# Sequence edits to a minibinder against LysW

The target is the lysine biosynthesis protein LysW from Myxococcia.

Target sequence: MVLDQHGTGDEEKKPKDIVFDEFDCPLCNANNPYGDGFKVGEEIRCYYCGAEFKVQVNDSGKLKLREL

Starting binder sequence: SRVRAVIAALAREQGGLSRRELKGLEEFYYAHRNYRAALHASGEQRAMAARGYLIFYRELSPRQRVVAAEAIRELDQ

Backbone model:
């Protein structure tokens, strides 16, 4: 096992454990700092337009928001 | 988080609030903070933040609004 031998990769985060602390609203393009952080499976709202989203991640760990 | 903890403590002083009511206060507080941060931004950014502030403020009950005012005083120092 050598995947985390590079030091900077020692922290092993599963996609469900990734904490995001901001997002760009896919509807109004406003950037939303989210001070408490959020993870996959949570529901969050854009603080500018009020739209609500389900938090998902793709296989590469990138944030994906599904409109509710 | 500090926002969540402060809101929870202030809500207890007001006789307690439901979990849903506390979540609404957290959402409002972040909309408020975005609006405050946008006061020196472009007119478009300020207008967008003001809209968000109003959306979340209008969702608050009178009891939640008391807690919100106290949270702003505590957290915005």
């Amino acid at each position: 096992m050598v995947l985390d031998q590079h030091g900077t990769g020692d922290e092993e985060k599963k996609p469900k454990d990734i904490v995001f602390d901001e997002f760009d609203c896919p509807l109004c393009n406003a950037n939303n700092p989210y001070g408490d952080g959020f993870k996959v499976g949570e529901e969050i709202r854009c603080y500018y337009c009020g739209a609500e989203f389900k938090v998902q991640v793709n296989d590469s760990g990138k944030l994906k928001l599904r409109e509710l | 988080s500090r926002v969540r903890a402060v809101i929870a403590a202030l809500a207890r002083e007001q006789g307690g609030l439901s979990r849903r009511e506390l979540k609404g206060l957290e959402e409002f507080y972040y909309a408020h903070r975005n609006y405050r941060a946008a006061l020196h931004a472009s007119g478009e950014q300020r207008a967008m933040a003001a809209r968000g502030y109003l959306i979340f403020y209008r969702e608050l009950s009178p009891r939640q609004r008391v807690v919100a005012a106290e949270a702003i005083r505590e957290l915005d120092q």

All structures and outcomes are computed rather than measured, with each edit's effect judged from a prediction of the complex.

## 1. A31Q

The first candidate carries A31Q in binder helix 2 and underperforms the starting design in silico. A small methyl side chain becomes a longer, polar amide. Neither design is placed reliably on the target, so contacts cannot explain the difference. The starting design remains the reference, the best design so far and the basis for the next edit.

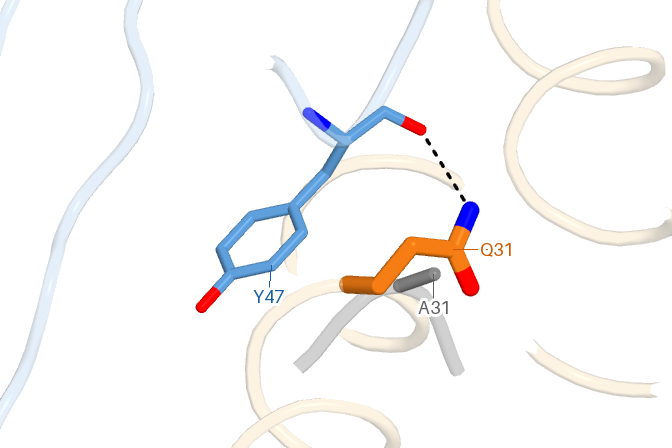
Binder edit A31Q is shown with target Y47, with the old side chain in gray, the new one in orange and the target residue in blue. The close-ups each come from a single predicted structure, whose polar contacts are dashed; the discussion ignores those that don't recur across predictions.

## 2. R51Y

R51Y, in binder helix 3, is predicted to be harmful. It exchanges a flexible, positively charged side chain for an aromatic ring. The binder's position is uncertain both before and after, which leaves the result without a structural explanation. The edit is dropped.

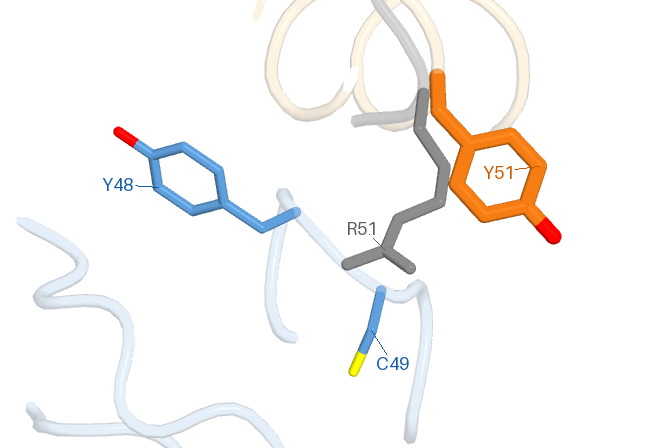
Binder edit R51Y is shown with target Y48 and C49, with the old binder laid onto the new pose.

## 3. L10A and R33K

With L10A in helix 1 and R33K in helix 2, the binder outperforms the reference in silico. The first edit trims a hydrophobic side chain, and the second keeps a positive charge in a smaller group. The complex now has a credible predicted arrangement, yet neither new residue contacts the target consistently. The benefit may be indirect and cannot be assigned to either edit alone. Both enter the reference.

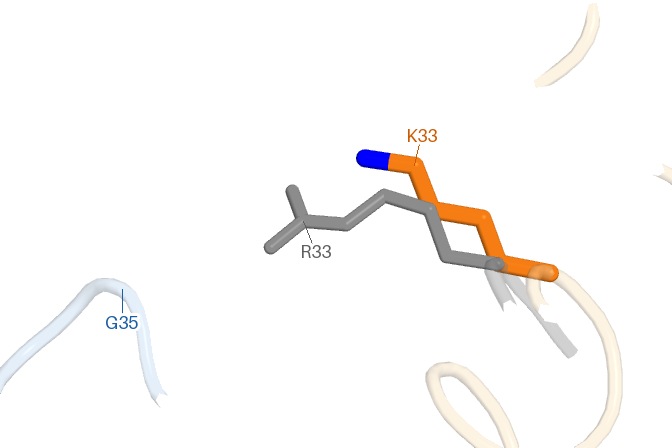
Binder edit R33K is shown with target G35.

## 4. N34D

N34D, in binder helix 2, is predicted to be very harmful. In the reference, binder N34 rests against target Y48, whereas the candidate has no dependable placement. Aspartate is nearly the same size as asparagine, so the likely cause is its negative charge, which is costly to shield from water beside an aromatic ring. The reference is unchanged.

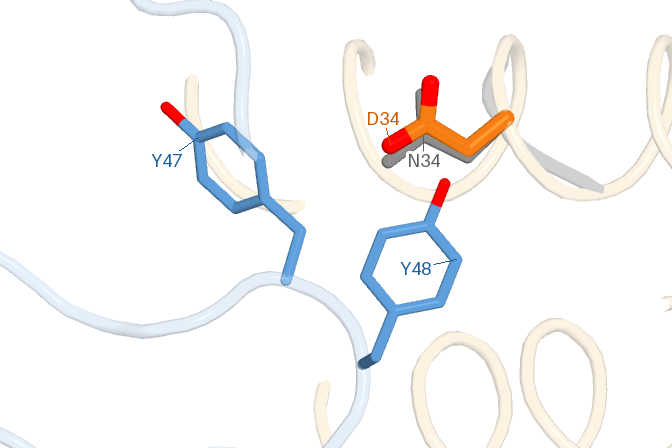
Binder edit N34D is shown with target Y47 and Y48, with the candidate laid onto the reference pose.

## 5. E27D

The candidate with E27D in helix 2 outperforms the reference by a wide margin in silico. Binder E27 forms a salt bridge with target R45 and lies against target Y47. D27, one methylene shorter, gives up the salt bridge, stays against Y47 and adds a hydrogen bond to it. The shorter acid may let the helix settle more comfortably on this tyrosine, and the salt bridge is evidently dispensable in the model. E27D is carried forward.

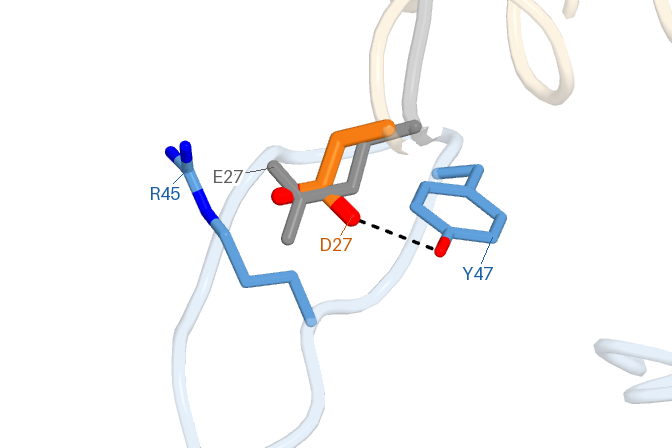
Binder edit E27D is shown with target R45 and Y47.

## 6. N34L

N34L, in binder helix 2, is predicted to be helpful. Where asparagine meets only target Y48, leucine reaches target P33, Y47 and Y48. A branched hydrocarbon plausibly suits this patch of proline and tyrosine rings, which also fits the poor result with aspartate. The hydrogen bond from binder D27 to target Y47 disappears, but the candidate improves despite that loss and becomes the reference.

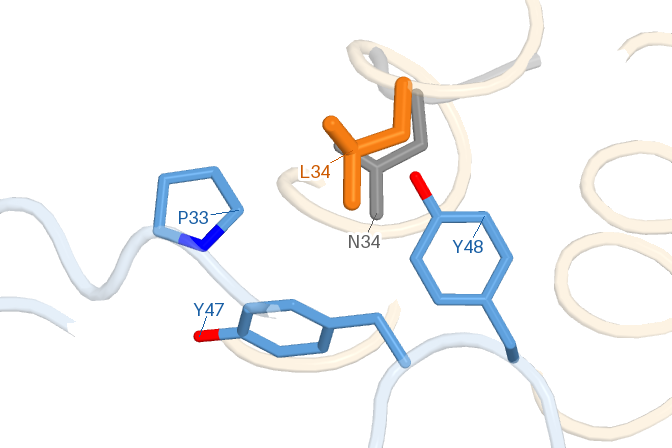
Binder edit N34L is shown with target P33, Y47 and Y48.

## 7. F56L

With F56L in helix 3, the binder underperforms severely in silico. Binder F56 spans target R45, C46, Y47 and G50, while leucine retains only R45. Elsewhere, binder A49 loses target Y48, and binder D27 leaves target Y47 for R45, ending up near the like charge of target E52. The broad phenyl ring thus appears to hold the surrounding interface in register. The reference keeps F56.

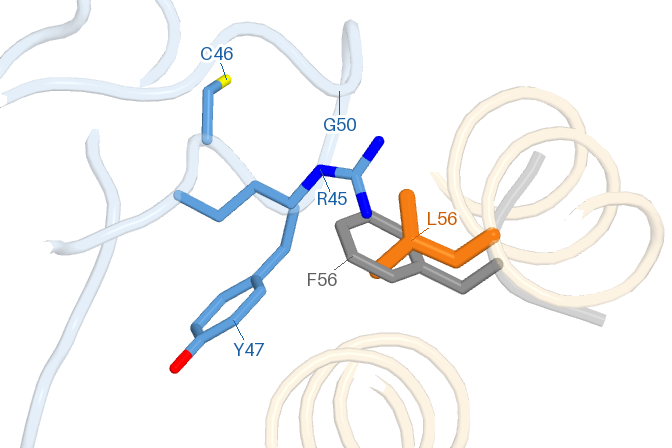
Binder edit F56L is shown with target R45, C46, Y47 and G50.

## 8. M48H

M48H, in binder helix 3, is predicted to be harmless, leaving the candidate about level with the reference. Binder M48 contacts target A30 and Y48. Histidine keeps Y48 and trades A30 for target C28. The position seems to tolerate a more polar ring that still reaches the tyrosine. With no clear gain, the edit is not adopted.

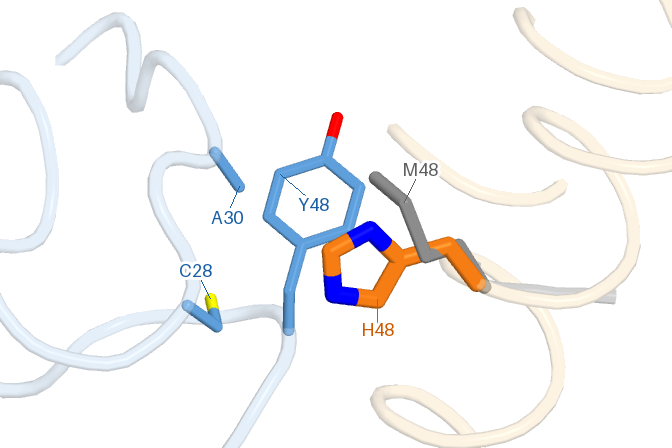
Binder edit M48H is shown with target C28, A30 and Y48.

## 9. A49M

The candidate carrying A49M in helix 3 greatly underperforms in silico. The methyl group of binder A49 sits directly against target Y48, and with methionine the binder no longer docks convincingly. A contact made by so short a side chain implies a close approach, probably with little room for a longer one. Alanine stays.

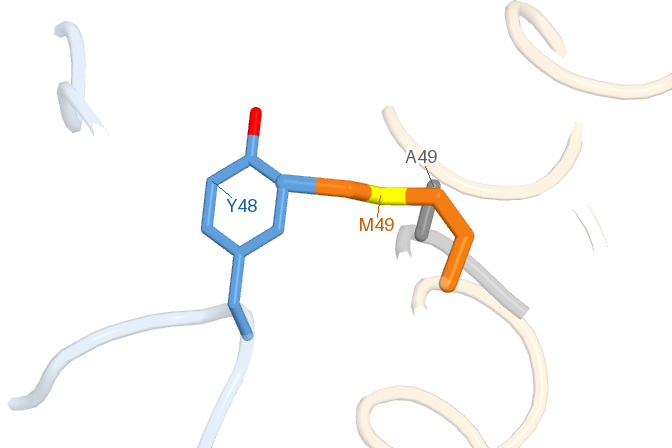
Binder edit A49M is shown with target Y48.

## 10. K23L and F56M

Together, K23L in binder helix 2 and F56M in helix 3 are predicted to be strongly harmful. Binder K23 only grazes target Y34 and E43, whereas F56 covers target R45, C46, Y47 and G50. The candidate's placement is too uncertain to yield new contacts. Loss of the ring is a plausible cause, given F56L, but removing the lysine's charge may also matter. Neither edit is kept.

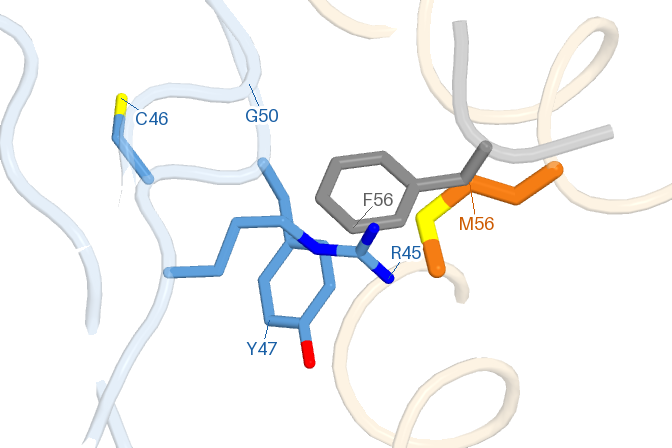
Binder edit F56M is shown with target R45, C46, Y47 and G50.

## 11. Y30M and F56M

Pairing Y30M in helix 2 with F56M in helix 3 gives a candidate that underperforms in silico. Binder M30 still lies against target Y47, as Y30 does. Binder M56 holds target R45 and Y47 but loses C46 and G50. The hydrogen bond from binder S1 to target D36 also goes, as does the contact of binder M48 with target Y48. Flexible methionine seems an incomplete substitute for a flat ring, although the two edits cannot be separated. The reference stands.

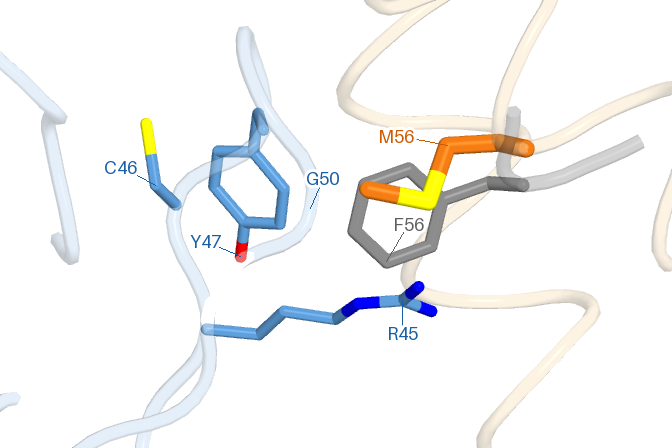
Binder edit F56M is shown with target R45, C46, Y47 and G50.

## 12. L34F and Y53G

L34F in binder helix 2, combined with Y53G in helix 3, is predicted to be very harmful. In the reference, binder L34 fits against target P33, Y47 and Y48, and binder Y53 only brushes target Y47. The candidate has no well-defined binding mode. Phenylalanine may be too bulky for the leucine's place, or glycine may destabilize helix 3 by removing a large side chain and loosening the backbone. Both edits are discarded.

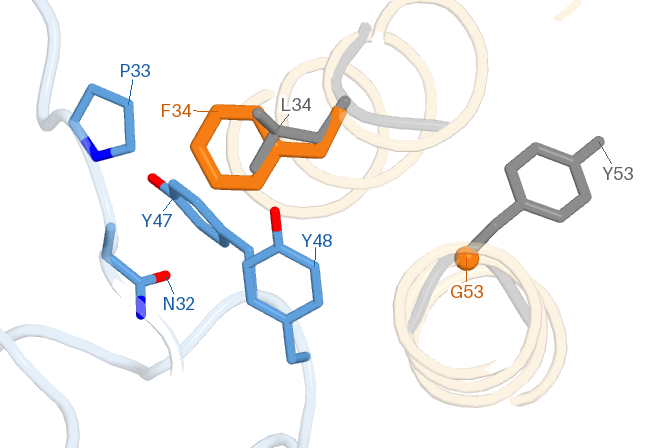
Binder edits L34F and Y53G are shown with target N32, P33, Y47 and Y48.

## 13. M48R and E59D

The binder with M48R and E59D, both in helix 3, underperforms in silico. Binder R48 keeps the contact with target A30 but loses target Y48, while binder D59 preserves the salt bridge that E59 makes with target R45. The lost tyrosine contact is a reasonable suspect, since the tolerated histidine retains it, but a cost from the shorter acid cannot be excluded. The reference keeps M48 and E59.

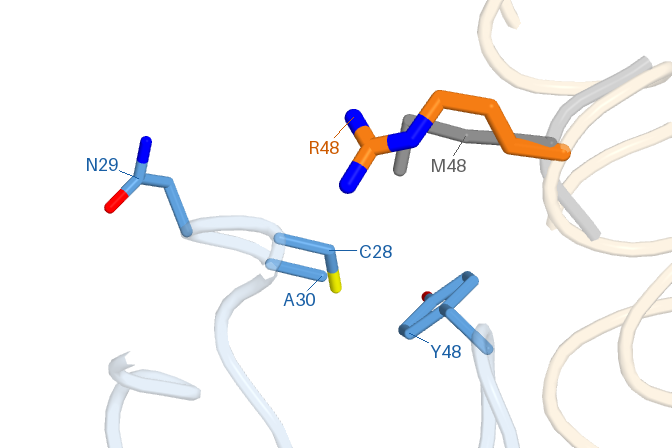
Binder edit M48R is shown with target C28, N29, A30 and Y48.

## 14. A31D

A31D, in binder helix 2, is predicted to be highly harmful. Binder A31 makes only marginal contact with target Y47, yet the aspartate candidate cannot be positioned with confidence. Glutamine also fares worse here, on the starting design, so the site may lack room for a larger polar group, and a charge beside the ring could add to the penalty. The edit is set aside.

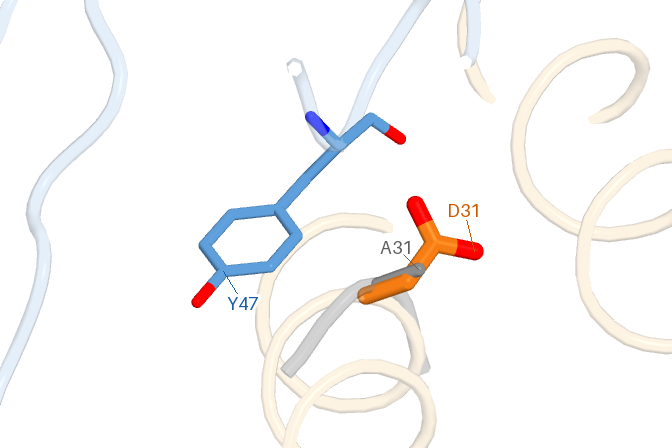
Binder edit A31D is shown with target Y47, with the candidate laid onto the reference pose.

## 15. A49L

With A49L in helix 3, the candidate underperforms by a large margin in silico. Binder A49 nestles against target Y48, and leucine leaves the complex without a reliable arrangement. Branched leucine and flexible methionine give the same kind of result, which suggests that size is the limit and that added hydrophobicity does not compensate. The reference retains A49.

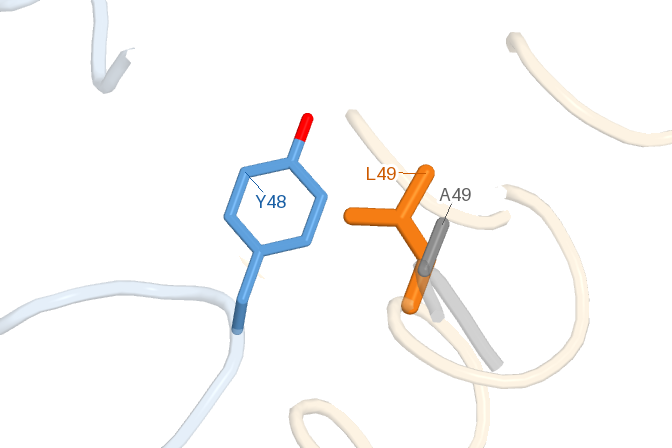
Binder edit A49L is shown with target Y48.

## 16. K23Y and R51I

The combination of K23Y in binder helix 2 and R51I in helix 3 is predicted to be severely harmful. Binder K23 lightly touches target Y34 and E43, and binder R51 skims target Y48 and C49. The candidate has no trustworthy placement, which such slight contacts do little to explain. Removing two positive charges may reduce attraction to a target that is acidic overall, but neither edit is tested alone. Both are dropped.

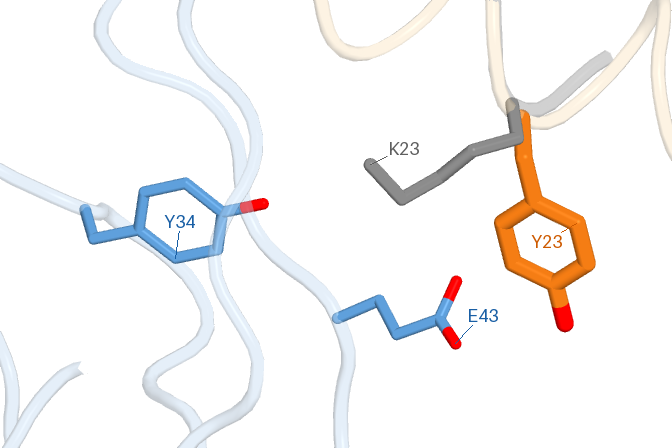
Binder edit K23Y is shown with target Y34 and E43, with the candidate laid onto the reference pose.

## Final design

The best design overall is candidate 6, which carries L10A, E27D, R33K and N34L. It far outperforms the starting design in silico, and its interface is predicted with confidence.

Final binder sequence: SRVRAVIAAAAREQGGLSRRELKGLEDFYYAHKLYRAALHASGEQRAMAARGYLIFYRELSPRQRVVAAEAIRELDQ

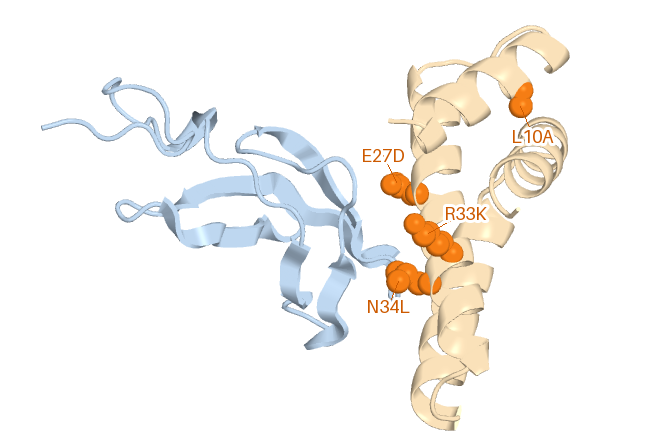
The whole final complex is shown with the target in pale blue, the binder in pale orange and the side chains that differ from the start as orange spheres.

## What the predictions favor against LysW

The predictions favor a binder whose helices 2 and 3 fit closely around target Y47 and Y48. At binder position 34 they prefer a medium-sized hydrophobic residue, with leucine reaching both tyrosines and target P33. At position 56 they prefer an aromatic ring, with phenylalanine covering target R45, C46, Y47 and G50. At position 27, the shorter aspartate is favored over glutamate against target Y47, even at the cost of a salt bridge. Small side chains suit binder positions 31 and 49, where alanine does better than each replacement tried.

Around this center, binder Y30 lies against target Y47, and binder M48 meets target A30 and Y48, with histidine a tolerated alternative. Binder I55 contacts target C49, binder E59 forms a salt bridge with target R45, and binder S1 hydrogen-bonds to target D36, although no candidate isolates these three contributions.

The predictions argue against a negative charge at binder position 31 or 34, added bulk at 49 and loss of the ring at 56. More tentatively, because the evidence comes mostly from paired edits, they also disfavor glycine at binder position 53, arginine at 48, and hydrophobic replacements for the peripheral K23 and R51.